Interviewer: The target is the DUF4307 domain-containing protein from Actinomycetota, possibly just one domain of it: MSDEFSYNQRYGIRRRRGWVAPAIFFAITGTTWLVWTGLHHSNPPIRYSLISYSITSEQEISLRYSVVRQDKDASIICVLIARDFDKNVVGQINDEIGPGLASFERTTAVKSRGPAVNADVISCRLK

The starting nanobody, numbered sequentially rather than by an antibody scheme, is: QVQLQESGGGLVQAGGSLRLSCAASGNYYSYNPKGWYRQAPGKEREFVAAISWSGGTDYADSVKGRFTISRDNAKNTVYLQMNSLKPEDTAVYYCASQDPRYWGQGTQVTVSS

Designer: All the structures and outcomes here are predictions from a structural model, plausible but never measured.

Interviewer: The first round puts phenylalanine in place of Trp53, in the binder's CDR2. What happens?

Designer: Trp53 has no lasting contact with the target, and predicted affinity is essentially unchanged. Phenylalanine makes none either, so ring size probably matters little here. The starting design stays.

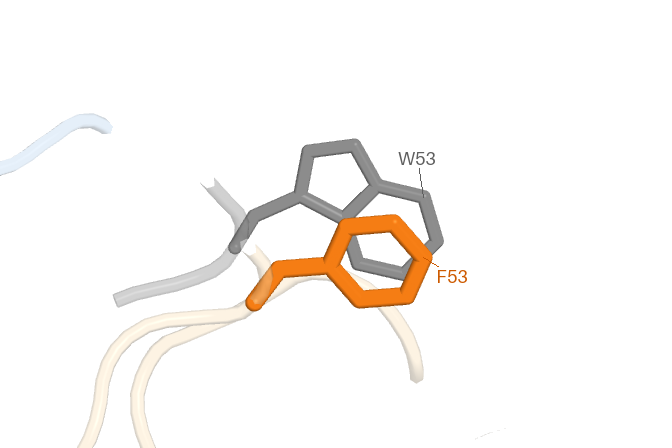
Phenylalanine in place of Trp53, with no target residue near enough to draw; close-ups show old side chains in gray, new ones in orange and target residues in blue. Only one of the repeated predictions is pictured each time, with dashes for its possible hydrogen bonds; some don't hold up in repeat predictions, and the text doesn't count them.

Interviewer: What about phenylalanine in place of Tyr28, in CDR1, with serine in place of Asp99, in CDR3?

Designer: Tyr28 rests against target Thr107, while Asp99 grazes target Glu96, Gly98 and Arg106. The modelled interface holds level, so neither is kept. Phe28 loses the contact, Ser99 stays peripheral, and the binder's Phe47 picks up target Pro99. Neither old side chain seems essential.

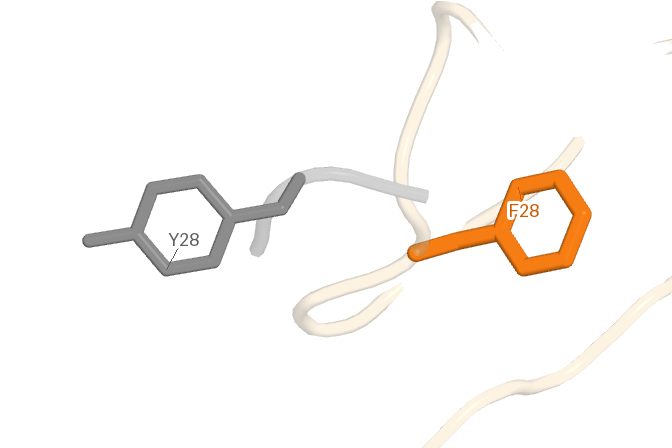
Phenylalanine in place of Tyr28, with no target residue near enough to draw.

Interviewer: And phenylalanine in place of Tyr29, with tryptophan in place of Pro100?

Designer: Tyr29 brushes target Thr107 and Ala109, and Pro100 sits against target Glu96. Predicted affinity decreases, and the model cannot place the binder reliably. Trading a compact, rigid proline for a bulky ring is the more drastic change, but this pair cannot settle the blame.

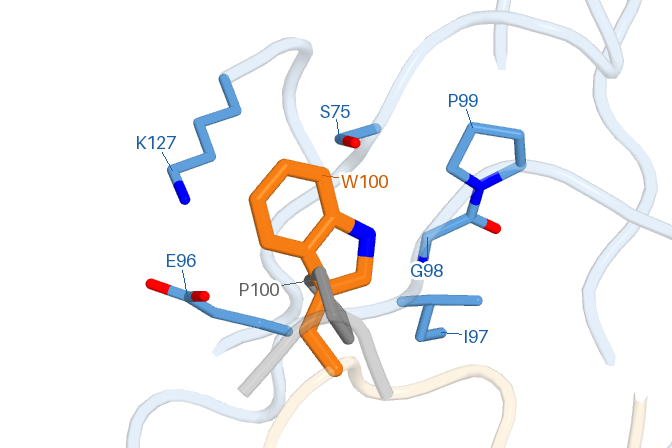
Tryptophan in place of Pro100, beside target Glu96, Ile97, Gly98 and Pro99.

Interviewer: Next is threonine in place of Ser52, with tyrosine in place of Arg101.

Designer: Ser52 just reaches target Leu101, and the binder's Arg101 has no stable contact. This is a predicted loss, with the binding position left uncertain. Such sparse contacts don't explain it.

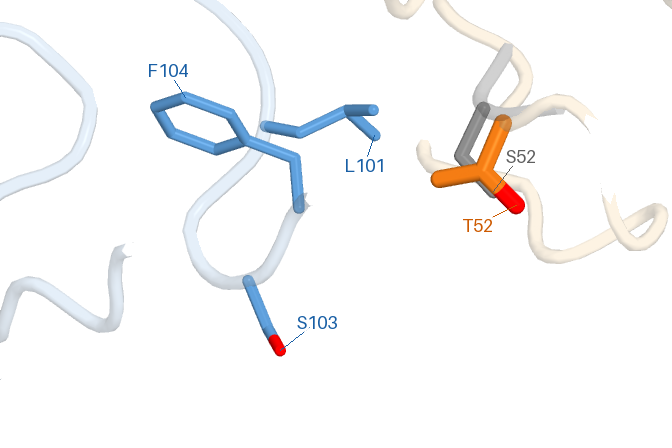
Threonine in place of Ser52, near target Leu101, Ser103 and Phe104.

Interviewer: How about glutamine in place of Asn32, with valine in place of Gly56?

Designer: Asn32 lies against target Arg106 and hydrogen-bonds to the backbone of target Thr107. Gly56 skims target Leu101. The modelled interface deteriorates, and no dependable arrangement emerges. Glutamine's extra carbon may push the amide past its backbone partner, though valine could contribute.

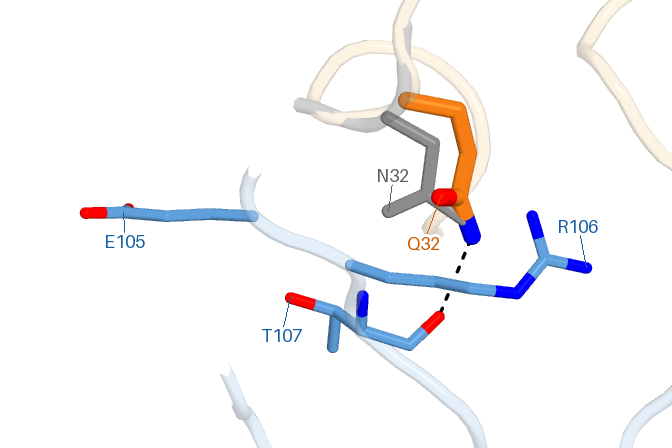
Glutamine in place of Asn32, beside target Glu105, Arg106 and Thr107.

Interviewer: Now valine in place of Tyr28, aspartate in place of Asn32, tyrosine in place of Ser52 and glutamine in place of Ser97?

Designer: The first three are the residues at target Thr107, Arg106 and Leu101, and Ser97 hydrogen-bonds through its backbone to target Arg106. Predicted affinity decreases, with no trustworthy placement. Aspartate lacks asparagine's side-chain hydrogen-bond donor, which is one possible cause among several.

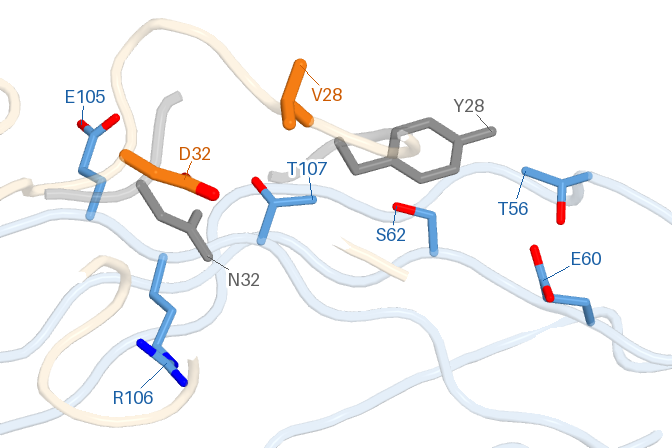
Aspartate in place of Asn32 and valine in place of Tyr28, with target Glu60, Ser62, Arg106 and Thr107.

Interviewer: What comes of aspartate in place of Ser52, with arginine in place of Gly56?

Designer: Both old residues only graze target Leu101. The modelled interface improves, making this the best design so far. Asp52 settles against that leucine, and Arg56 hydrogen-bonds to the backbone of target Ser103. The binder's Phe47 also meets target Pro99, though its Asp99 now lies near the like charge of target Asp95. Fuller CDR2 contact probably helps, but neither replacement can claim it alone.

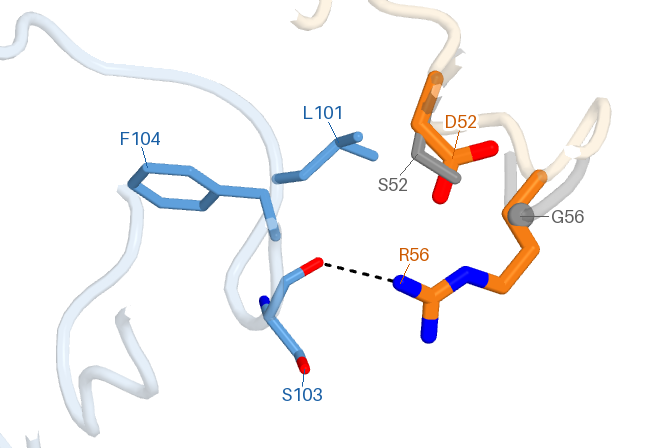
Arginine in place of Gly56 and aspartate in place of Ser52, with target Leu101, Ser103 and Phe104.

Interviewer: On that design, what does histidine in place of Pro100 do?

Designer: Pro100 leans on target Glu96. The predicted loss is large, and the model no longer settles on a binding position. Since this replacement stands alone, proline evidently matters, perhaps by fitting closely while holding CDR3 in shape.

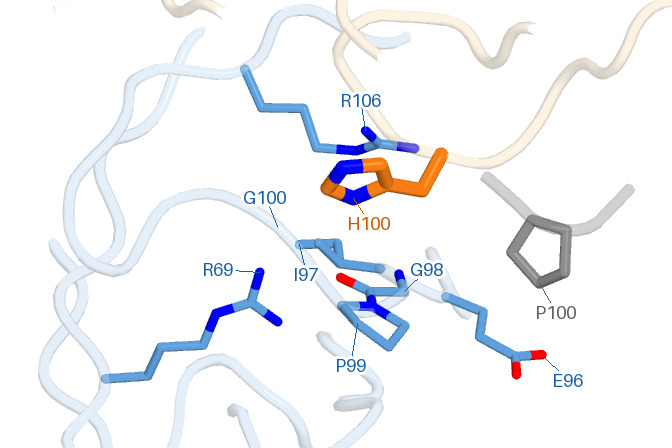
Histidine in place of Pro100, with target Glu96, Gly98, Pro99 and Arg106.

Interviewer: And lysine in place of Arg56?

Designer: Arg56 has the hydrogen bond to target Ser103's backbone. Predicted affinity increases, and lysine is carried forward. It keeps that bond, while the binder's Gln98 loses one to target Leu101's backbone. The contacts don't account for the gain.

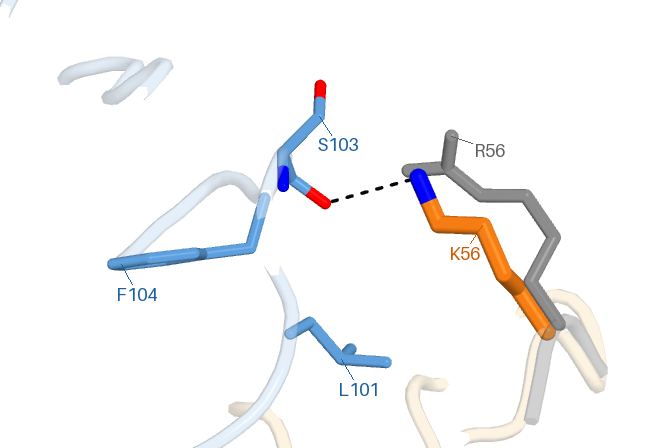
Lysine in place of Arg56, near target Leu101, Ser103 and Phe104.

Interviewer: Next, glutamine in place of Asn32, with glycine in place of Asp52.

Designer: Asn32 nestles against target Arg106 and Thr107, bonding to the latter's backbone, and Asp52 contacts target Leu101. The modelled interface deteriorates sharply, leaving the placement in doubt. Glutamine has now featured in losses with different partners, which casts suspicion on it, but glycine also removes a contacting side chain.

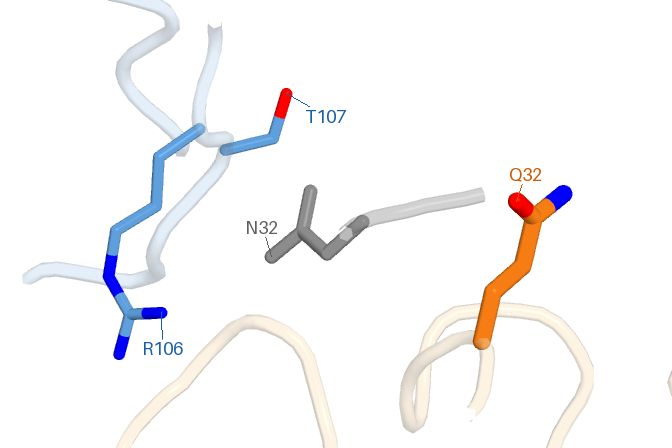
Glutamine in place of Asn32, beside target Arg106 and Thr107.

Interviewer: What about arginine in place of Tyr29 and arginine in place of Pro33?

Designer: Tyr29 now lies against target Thr107 and Thr108, and Pro33 against target Leu101 and Phe104. Predicted affinity decreases steeply, and the complex becomes uncertain. A long, charged side chain probably suits proline's hydrophobic patch poorly, although either arginine could be responsible.

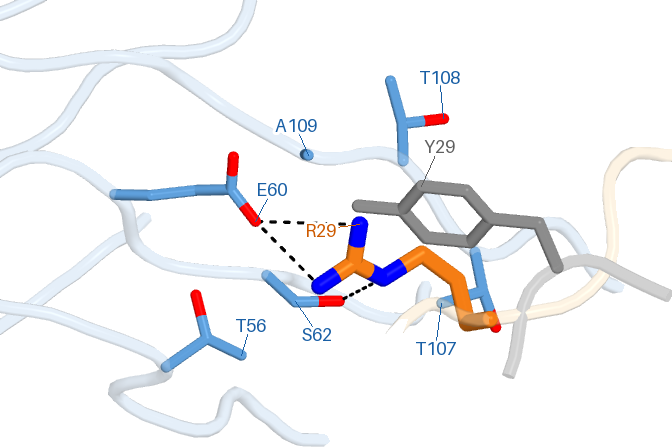
Arginine in place of Tyr29, with target Thr107, Thr108 and Ala109.

Interviewer: Then glutamine in place of Tyr28, with methionine in place of Asp58?

Designer: Here Tyr28 hydrogen-bonds to target Glu60 and contacts target Ser62 and Thr107. Asp58 forms a salt bridge with target Lys72. It is a large predicted loss, without a reliable binding position. Methionine cannot pair with lysine's charge, and since Tyr28's contact seemed dispensable earlier, the salt bridge is the likelier cause.

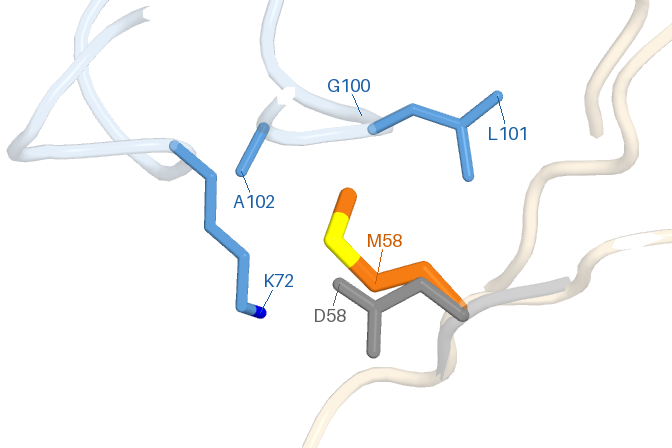
Methionine in place of Asp58, with target Lys72, Gly100, Leu101 and Ala102.

Interviewer: How does arginine in place of Pro100 fare?

Designer: Proline's neighbour is still the acidic target Glu96. The modelled interface deteriorates badly, and the binder finds no convincing position. Offering an opposite charge isn't enough; as with histidine, proline's shape or rigidity seems to count for more.

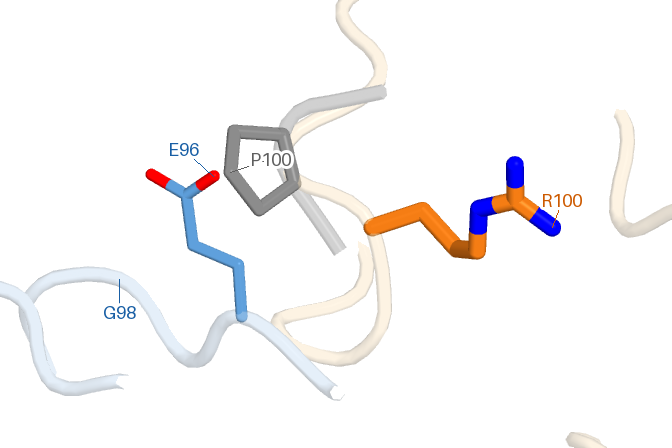
Arginine in place of Pro100, near target Glu96 and Gly98.

Interviewer: Now isoleucine in place of Tyr28, histidine in place of Tyr29, alanine in place of Thr57 and threonine in place of Pro100.

Designer: The tyrosines cover target Glu60, Ser62, Thr107 and Thr108, Thr57 brushes target Leu101, and Pro100 meets target Glu96. Predicted affinity decreases. Ile28 loses contact, and His29, Ala57 and Thr100 touch only lightly. The binder's Ala50 also leaves target Leu101. Looser packing in several places probably adds up.

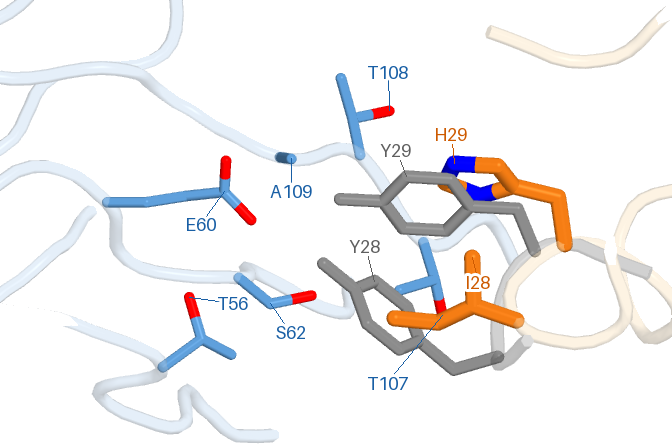
Isoleucine in place of Tyr28 and histidine in place of Tyr29, with target Glu60, Ser62, Thr107 and Thr108.

Interviewer: What of threonine in place of both Tyr28 and Tyr29, valine in place of Thr57 and tyrosine in place of Asp99?

Designer: The tyrosines and Thr57 start with those same contacts, and Asp99 grazes target Glu96 and Arg106. A large predicted loss follows, with no credible placement. Removing both rings may strip CDR1's packing, or Tyr99 may crowd the interface; the effects can't be separated.

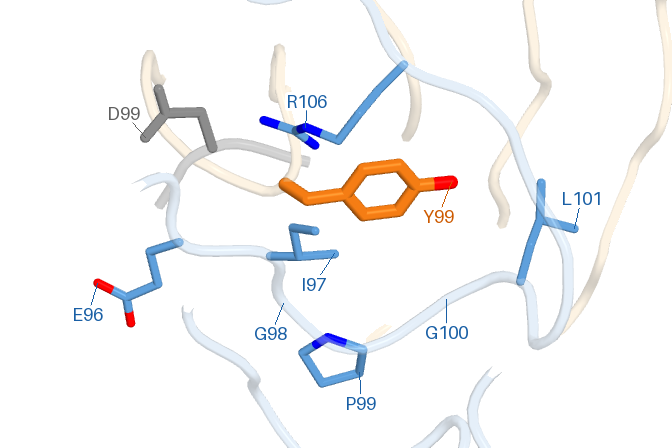
Tyrosine in place of Asp99, with target Glu96, Gly98, Pro99 and Arg106.

Interviewer: And phenylalanine in place of both Tyr28 and Tyr29?

Designer: Tyr28 has its bond to target Glu60, and Tyr29 its packing against target Thr107 and Thr108. Predicted affinity barely moves, so the tyrosines stay. Phe28 loses contact, while Phe29 keeps both threonines and adds target Ala109. The ring at 29 seems more useful than its hydroxyl, which also points to Trp100 in the earlier loss involving Phe29.

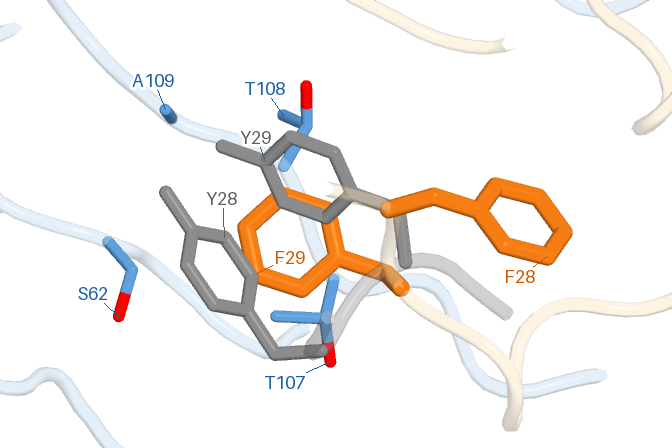
Phenylalanine in place of Tyr28 and Tyr29, with target Ser62, Thr107, Thr108 and Ala109.

Interviewer: What about just leucine in place of Tyr28?

Designer: Tyr28 reaches target Glu60, Ser62 and Thr107. There is no appreciable predicted gain or loss, and leucine isn't kept. It makes no lasting contact, so even tyrosine's hydrogen bond apparently contributes little.

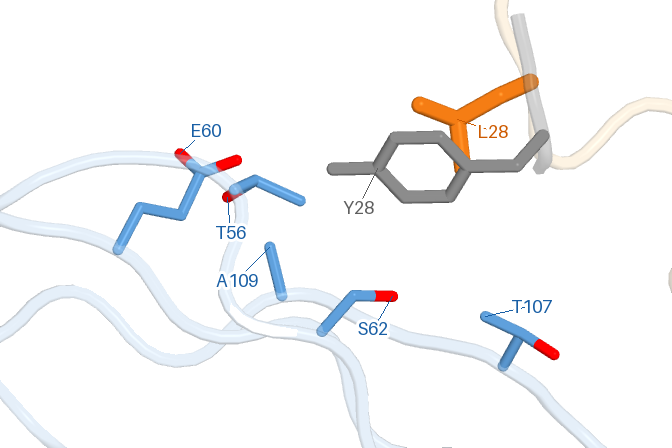
Leucine in place of Tyr28, with target Glu60, Ser62 and Thr107.

Interviewer: Next is aspartate in place of Tyr31, with histidine in place of Thr57.

Designer: Tyr31 has no consistent contact, and Thr57 skims target Leu101. The modelled interface improves, and this becomes the best design so far. Asp31 comes just within reach of target Arg64, while His57 still only brushes the leucine. Charge attraction is a plausible reason, though the contact is faint and histidine may contribute.

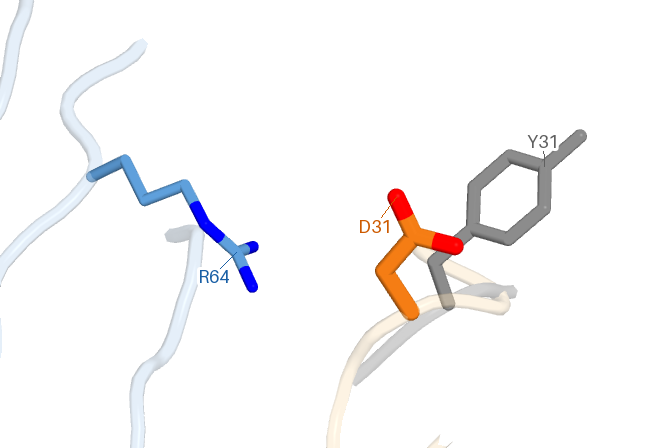
Aspartate in place of Tyr31, near target Arg64.

Interviewer: And methionine in place of Lys34, arginine in place of Ser54, isoleucine in place of Lys56 and glycine in place of Asp99?

Designer: Lys34 and Ser54 have no regular target contact. Lys56 bonds to target Ser103's backbone, and Asp99 now forms a salt bridge with target Arg106 while lying near target Asp95. Predicted affinity increases, and all four are kept. Met34 and Arg54 make no firm contact, Ile56 grazes target Leu101, and Gly99 grazes target Glu96 and Gly98. Meanwhile, the binder's Asp31 closes on target Arg64 with a salt bridge and a backbone hydrogen bond. That, plus relief of the repulsion from target Asp95, may outweigh the lost bonds, but no replacement is isolated.

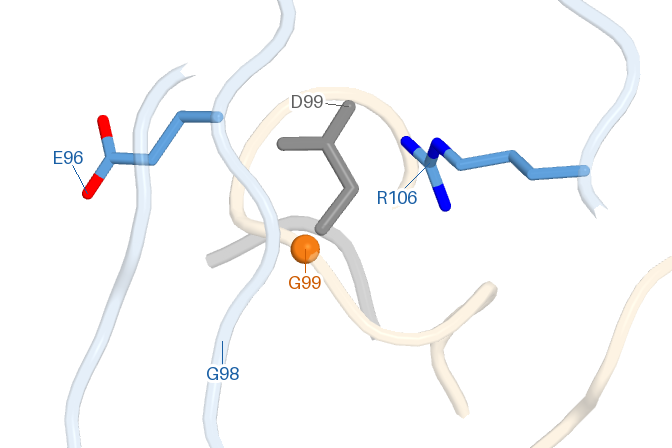
Glycine in place of Asp99, with target Glu96, Gly98 and Arg106.

Interviewer: Which design is best overall?

Designer: That last one, with a large predicted gain over the start and a confidently modelled interface. Its sequence is: QVQLQESGGGLVQAGGSLRLSCAASGNYYSDNPMGWYRQAPGKEREFVAAIDWRGIHDYADSVKGRFTISRDNAKNTVYLQMNSLKPEDTAVYYCASQGPRYWGQGTQVTVSS

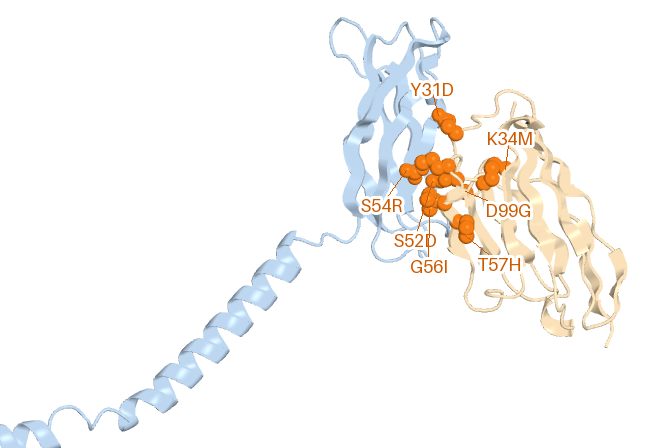
The final complex, with the target pale blue, the binder pale orange and side chains that differ from the start as orange spheres.

Interviewer: So what does this target want from a binder?

Designer: Along the target's strands, the predictions favor a ring at binder position 29 against Thr107, and asparagine at 32 to meet Arg106 and bond to Thr107's backbone. They favor compact prolines at 33 and 100, against target Phe104 and Glu96. The evidence for Pro100 is firmest, since it was replaced alone.

Acidic residues at binder positions 31 and 58 suit target Arg64 and Lys72. The target's loop from Pro99 to Leu101 is held by the binder's Phe47, Ala50 and Asp52, with Tyr37 bonding to its backbone; of those, only position 52 was varied.

Binder positions 28 and 53 look tolerant, and the hydrogen bond from 56 appears expendable. The predictions argue against larger residues at 100 and, less directly, against altering Asn32, putting arginine at 33, neutralizing Asp58 or leaving an acid at 99 near target Asp95.